# A minibinder against a Paenibacillus anti-sigma factor antagonist

The target was an anti-sigma factor antagonist from Paenibacillus, possibly a single domain of the full protein.

Target sequence: MNPFSIKDVREAGSALIVELQGSLTMEAEQPLLNLRDWKRGLGGSSRTLVFDFRLVSSFSSSGIRVLTRIVRWGADGGYQSFAHGLTEQYQRLFRMLGLTTYLMIYPDEYSILQRLEA

Its site combined a loop bearing Phe59 and Ser60, a helical stretch from Ser61 to Arg69, and another from Gln89 to Leu97. The starting 94-residue minibinder faced it mainly with helix 4.

Starting binder sequence: SSAEYDKQIAQLDEARKEGILTSDTVDGLKKLARALKKIDELAEAGEDPEGVIDDEAAEAAKKVIAVGKKQAANSPEISFLILTLESKLLLVLD

The predicted pose of the binder on its target:
Amino acid sequence: MNPFSIKDVREAGSALIVELQGSLTMEAEQPLLNLRDWKRGLGGSSRTLVFDFRLVSSFSSSGIRVLTRIVRWGADGGYQSFAHGLTEQYQRLFRMLGLTTYLMIYPDEYSILQRLEA
Amino acid sequence: SSAEYDKQIAQLDEARKEGILTSDTVDGLKKLARALKKIDELAEAGEDPEGVIDDEAAEAAKKVIAVGKKQAANSPEISFLILTLESKLLLVLD
Repeated sequence: MNPFSIKDVREAGSALIVELQGSLTMEAEQPLLNLRDWKRGLGGSSRTLVFDFRLVSSFSSSGIRVLTRIVRWGADGGYQSFAHGLTEQYQRLFRMLGLTTYLMIYPDEYSILQRLEA
Repeated sequence: SSAEYDKQIAQLDEARKEGILTSDTVDGLKKLARALKKIDELAEAGEDPEGVIDDEAAEAAKKVIAVGKKQAANSPEISFLILTLESKLLLVLD
């Protein structure tokens, strides 16, 4: 089991990019919820949230729940959410759970940023 | 979709047949899958799914999930099925 951490947080244009690593379990809840006041938005001029899951080895049901809260708040609170770095298995899981209604899955960061500039 | 729950129910029957899960565990997980299916069907019909899973049923489901995880520890396919059901349960309860 790999411990969870937020590896990097950066801005690129209108995107807030959050790079995660480890096992996204209940341990992720407080670090993620403390990163931003998600109900009020992303801060600054950011309008797009990007999760980078390339270094995430697994998700628990509790980890998925906190992600779902954040992306649903975004849909209600004025930001769109994108993800890349998911395995096909987790992409199917997120689709089955309906999370993809609120979280747009792309192949990589470059494709997300190109989508935002179009 | 409802069809996905039917597939999951069939997978649970196969897990029992293969000896991965005990009959009691399969019965409990199928009960959960049917309740989650009912919730999705009510939502698609525009109806309120309140009460389909009460507090007692939620606690029973959590217990059978924990047992099933231990039983299926060496089956990635069944472990992922249980993760799927658990994740849907937590989202419904949230």

All structures and binding effects described here were model predictions, and experiments might show something different.

## Along the face of helix 4

The first design carried L91D, replacing a binder leucine that lay against the target's Arg65, Thr68 and Leu97. It ranked far lower than the start, and no reliable bound arrangement emerged. Even with an arginine nearby, aspartate was probably a poor substitute, since it would put a charge where leucine had covered nonpolar surface.

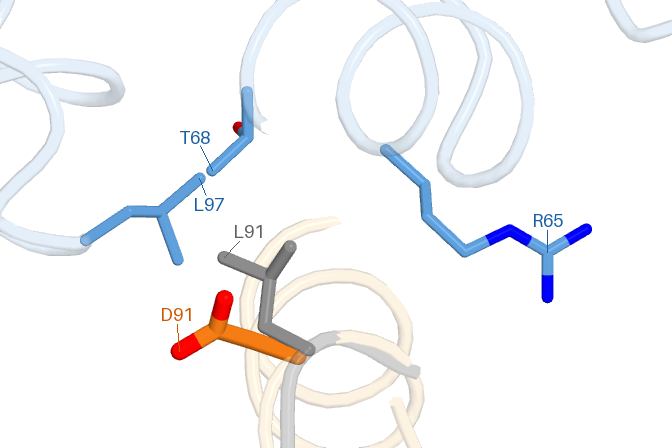
L91D laid onto the earlier design's pose beside the target's Arg65, Thr68 and Leu97, with the old side chain gray, the new one orange and target residues blue. Only one of the repeated predictions is pictured each time, with dashes for its possible hydrogen bonds; the text goes by what most predictions agree on, which may be fewer bonds.

L90W enlarged the neighboring binder leucine, which touched the target's Ser61. The result was a large predicted loss. Tryptophan met the target's Arg65 instead, and binder Asp94 formed a salt bridge with that arginine. However, binder Ser87 lost Ser61, and Leu91 and Asp94 stopped packing against Arg65. The bulky ring seemed to disrupt its neighbors' fit.

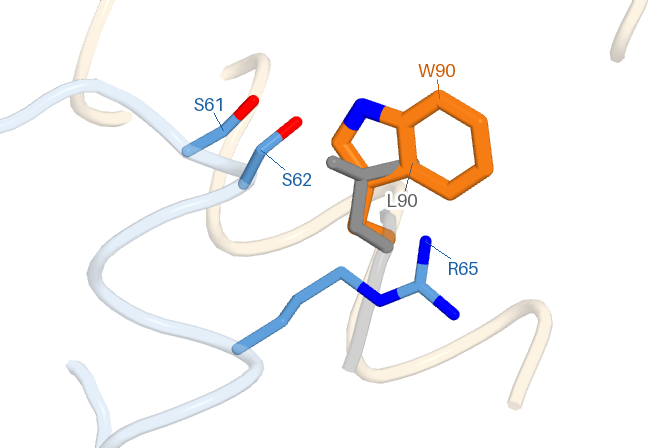
L90W with the target's Ser61, Ser62 and Arg65.

Binder Phe80 rested among the target's Gln89, Tyr90 and Leu93. With F80H, the design was expected to be a much weaker binder. Histidine hydrogen-bonded to Gln89 and kept Leu93 but lost Tyr90, suggesting that a polar bond could not replace the coverage of a larger, hydrophobic ring.

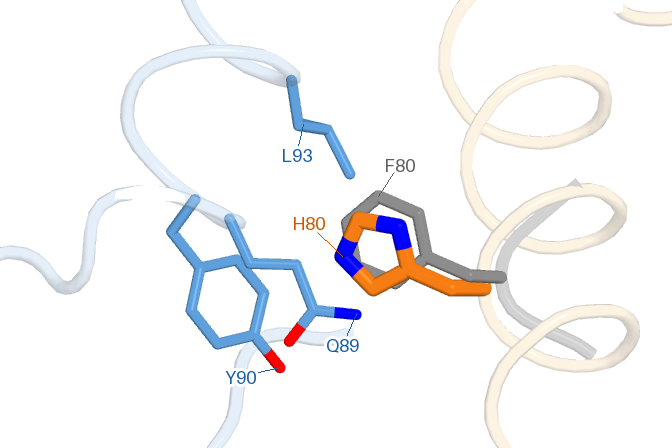
F80H with the target's Gln89, Tyr90 and Leu93.

S87A removed the hydroxyl from a binder serine that contacted the target's Ser61 and Leu97. The ranking stayed about the same. Alanine kept both contacts, and binder Gln8 settled against the target's Met96. The hydroxyl appeared dispensable, but the mutation was not retained.

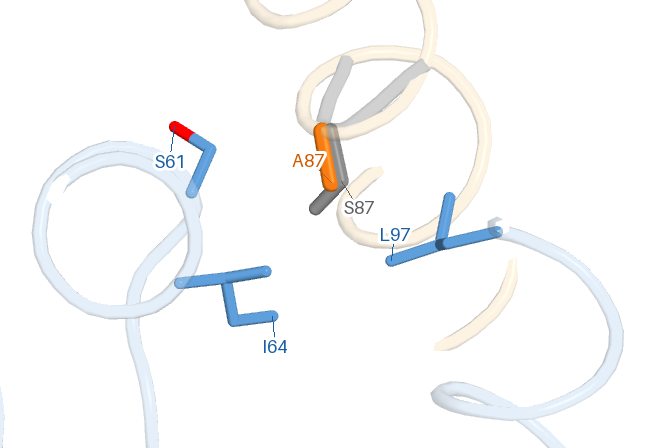
S87A with the target's Ser61, Ile64 and Leu97.

Next came E86Y, at a binder glutamate that both touched and hydrogen-bonded to the target's Ser61. This design ranked lower. Tyrosine kept the contact without the bond, while Ser61 found new hydrogen bonds with binder Ser87 and the backbone at positions 83 and 87. These apparently did not make up for losing the carboxylate, a good partner for serine. The starting sequence remained the best design so far.

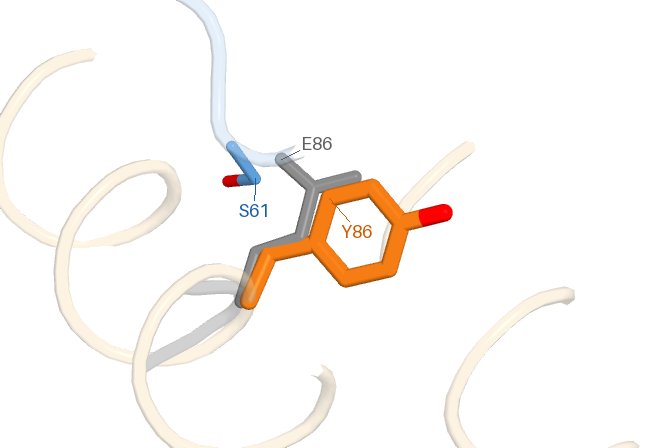
E86Y with the target's Ser61.

## Helices 1 and 2

A10E+A45E replaced two binder alanines, in helices 1 and 2 respectively, neither in steady contact with the target. Predicted binding was essentially unchanged. The glutamates made no lasting contact either, so the added charge probably lay too far away to matter. The pair was set aside.

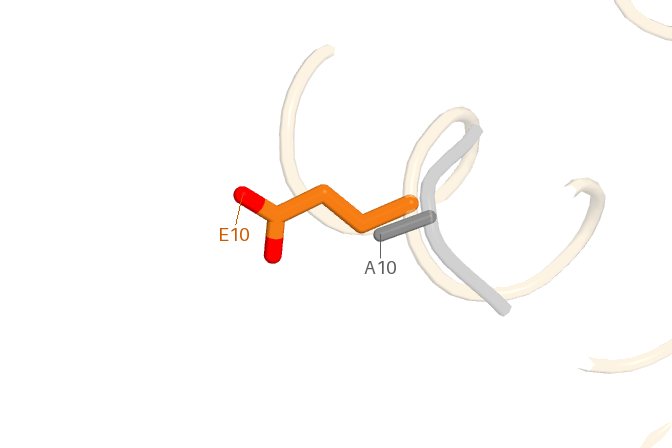
A10E, with no target residue close enough to be drawn.

Q8I changed a helix 1 glutamine that only grazed the target's Met96. It brought a predicted gain and became the best design so far. Isoleucine sat properly against the methionine, whose flexible, nonpolar side chain likely favored a hydrocarbon neighbor over an amide.

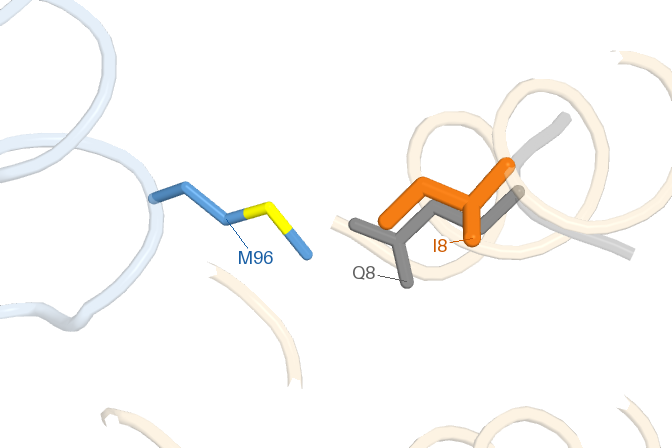
Q8I with the target's Met96.

## The ends and middle of the helix 4 face

On the Q8I background, F80S+L91F altered both ends of the binder's contact strip: Phe80, against the target's Gln89, Tyr90 and Leu93, and Leu91, against its Arg65, Thr68 and Leu97. A large predicted loss followed, and the complex could not be modelled with confidence. Serine may have left a gap, or phenylalanine may have crowded its surroundings; the two effects could not be separated.

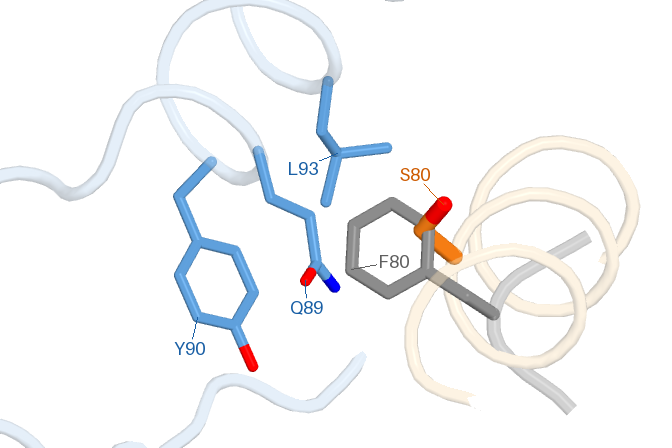
F80S with the target's Gln89, Tyr90 and Leu93.

L83I swapped a binder leucine for its isomer where it touched the target's Ser60, Ser61 and Leu93. The design ranked far below the best design so far. Isoleucine held no steady contact with the target. Because it branches closer to the backbone, it plausibly could not fill the same space, despite being similarly hydrophobic.

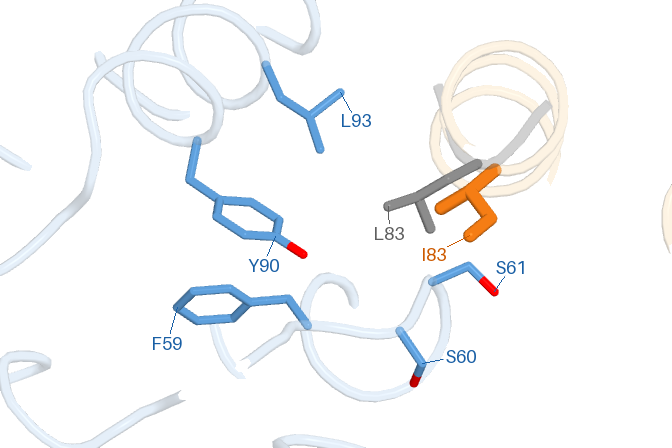
L83I with the target's Phe59, Ser60, Ser61, Tyr90 and Leu93.

L36F+S87T combined a mutation in binder helix 2, away from the interface, with one at the serine facing the target's Ser61 and Leu97. Neither a gain nor a loss was predicted, and the pair was not kept. Phe36 stayed clear of the target, while Thr87 retained both contacts and also reached the target's Ile64. There seemed to be room for an extra methyl group, without evident benefit.

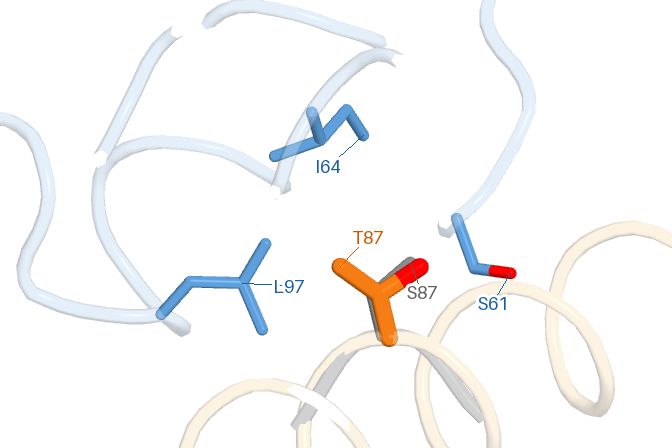
S87T with the target's Ser61, Ile64 and Leu97.

L90Q put a polar side chain in place of the binder leucine beside the target's Ser61. This variant was expected to be a weaker binder. Glutamine kept the contact and added a hydrogen bond, but binder Leu91 lost the target's Arg65, and binder Asp94 switched its salt bridge from Arg69 to Arg65. As with tryptophan, replacing Leu90 appeared to unsettle the packing around Arg65.

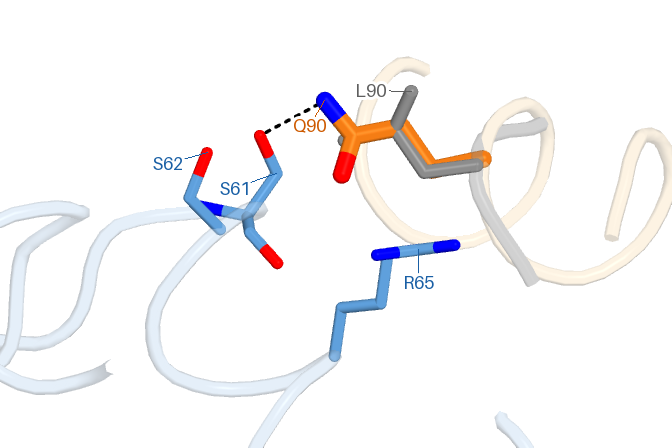
L90Q with the target's Ser61, Ser62 and Arg65.

## Around the target's Met96

E4D+T84S shortened binder Glu4, which touched the target's Met96, and trimmed binder Thr84, which by then touched its Leu93 and Met96. The combination ranked higher and was carried forward with Q8I as the best design so far. Both new residues contacted Met96, and Ser84 no longer reached Leu93. Smaller side chains may have let the surfaces fit more comfortably, but the contacts gave no clear explanation, and neither mutation could be credited alone.

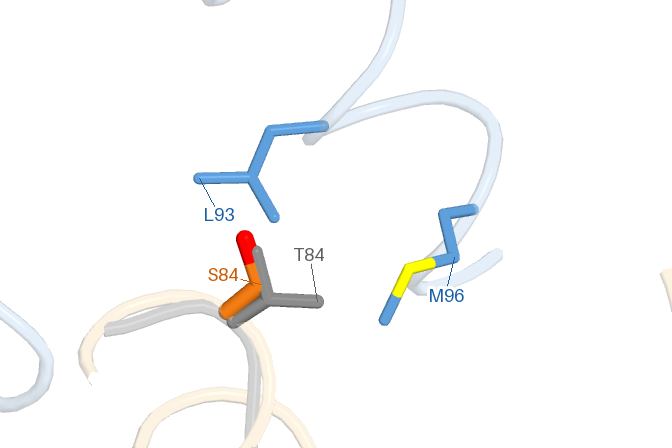
T84S with the target's Leu93 and Met96.

Binder Tyr5 also leaned on the target's Met96, and Y5W gave it a larger ring. The design ranked about level with the best design so far and was not adopted. Tryptophan kept the methionine contact while binder Ser84 lost it, so one contact may simply have grown at another's expense.

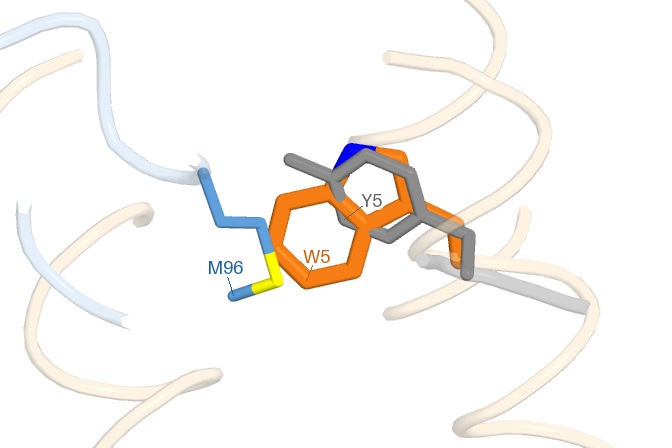
Y5W with the target's Met96.

## Facing the target's Ser61 and Leu97

L83V+E86H changed the binder leucine touching the target's Ser60 and Ser61, along with the glutamate hydrogen-bonded to Ser61. The predicted loss was large. Histidine preserved the hydrogen bond, but valine only brushed the target's Phe59 and Ser61. Binder Tyr5 and Ser84 lost Met96, and binder Leu90 lost Arg65, although Asp94 gained a salt bridge to it. Valine's poor reach echoed L83I, though histidine could also have contributed.

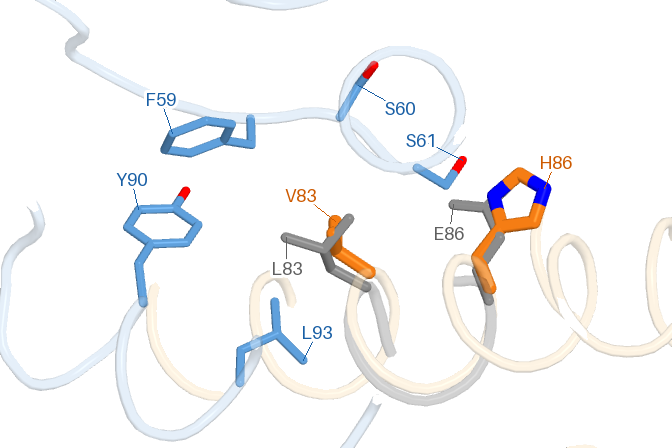
L83V+E86H with the target's Phe59, Ser60, Ser61, Tyr90 and Leu93.

S87Q lengthened the binder serine lying against the target's Ser61 and Leu97. It ranked far lower. The binder shifted, and Gln87 met the target's Leu93 instead. Binder Phe80 lost Leu93, and Leu83 lost Ser60. Binder Asp4 left Met96 to form a salt bridge with the target's Arg95 and, together with Ile8, to touch its Arg92. A space that accepted alanine and threonine was probably too tight for glutamine.

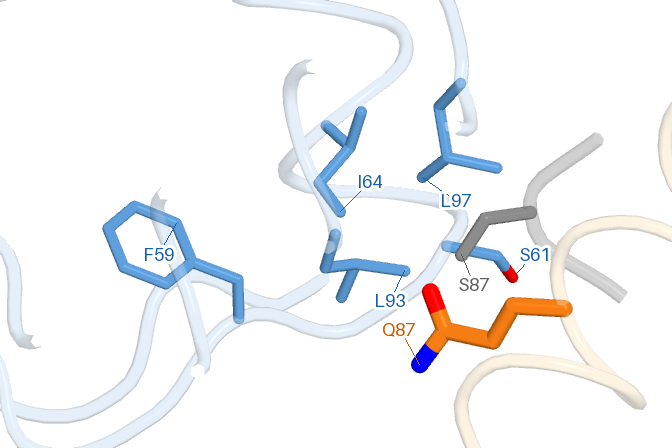
S87Q with the target's Phe59, Ser61, Ile64, Leu93 and Leu97.

S84A+K88R replaced the binder serine on the target's Met96 and the lysine alongside its Leu97. Predicted binding held roughly steady, and the pair was not kept. Both new residues preserved those contacts, while binder Leu83 regained the target's Leu93 and binder Leu91 lost Leu97. Position 84 seemed not to need a hydroxyl, and arginine, like lysine, could offer a hydrocarbon stem to leucine.

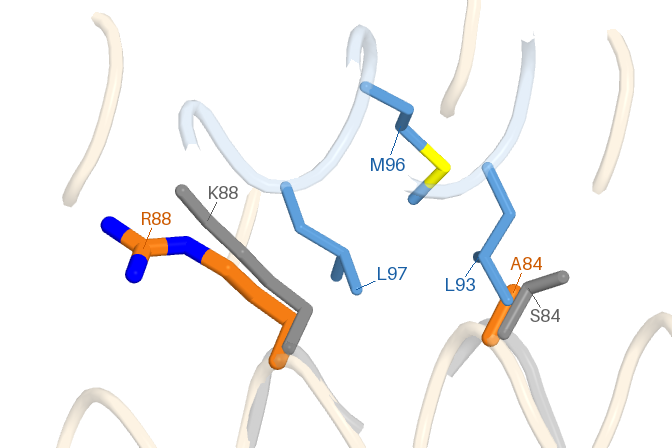
S84A+K88R with the target's Leu93, Met96 and Leu97.

## The resulting interface

The best design overall carried E4D+Q8I+T84S. It was expected to be a much stronger binder than the start, and its interface was predicted with confidence.

Final binder sequence: SSADYDKIIAQLDEARKEGILTSDTVDGLKKLARALKKIDELAEAGEDPEGVIDDEAAEAAKKVIAVGKKQAANSPEISFLILSLESKLLLVLD

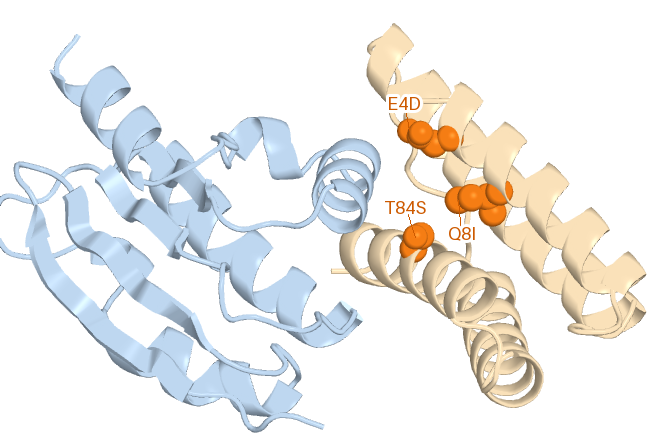
The whole final complex, with the target pale blue, the binder pale orange and side chains that differ from the start as orange spheres.

The predictions favored a closely fitted hydrophobic strip on binder helix 4: Phe80 against the target's Gln89, Tyr90 and Leu93; Leu83 against Ser60 and Ser61; Leu90 against Ser61 and Arg65; and Leu91 against Arg65, Thr68 and Leu97. Binder Glu86 supplied a hydrogen bond to the target's Ser61, and binder Asp94 a salt bridge to Arg69. Binder position 87 suited a small residue, while 88 accepted lysine or arginine.

The target's Met96 was where the predicted gains arose. It favored hydrophobic isoleucine at binder position 8 and, as a pair, the shorter Asp4 and Ser84, with either tyrosine or tryptophan tolerated at position 5.

The predictions argued against polar replacements at binder positions 80, 90 and 91, branching near the backbone at 83, tyrosine at 86, a long side chain at 87 and a bulky ring at 90. New hydrogen bonds or salt bridges did not compensate when the surrounding packing was lost.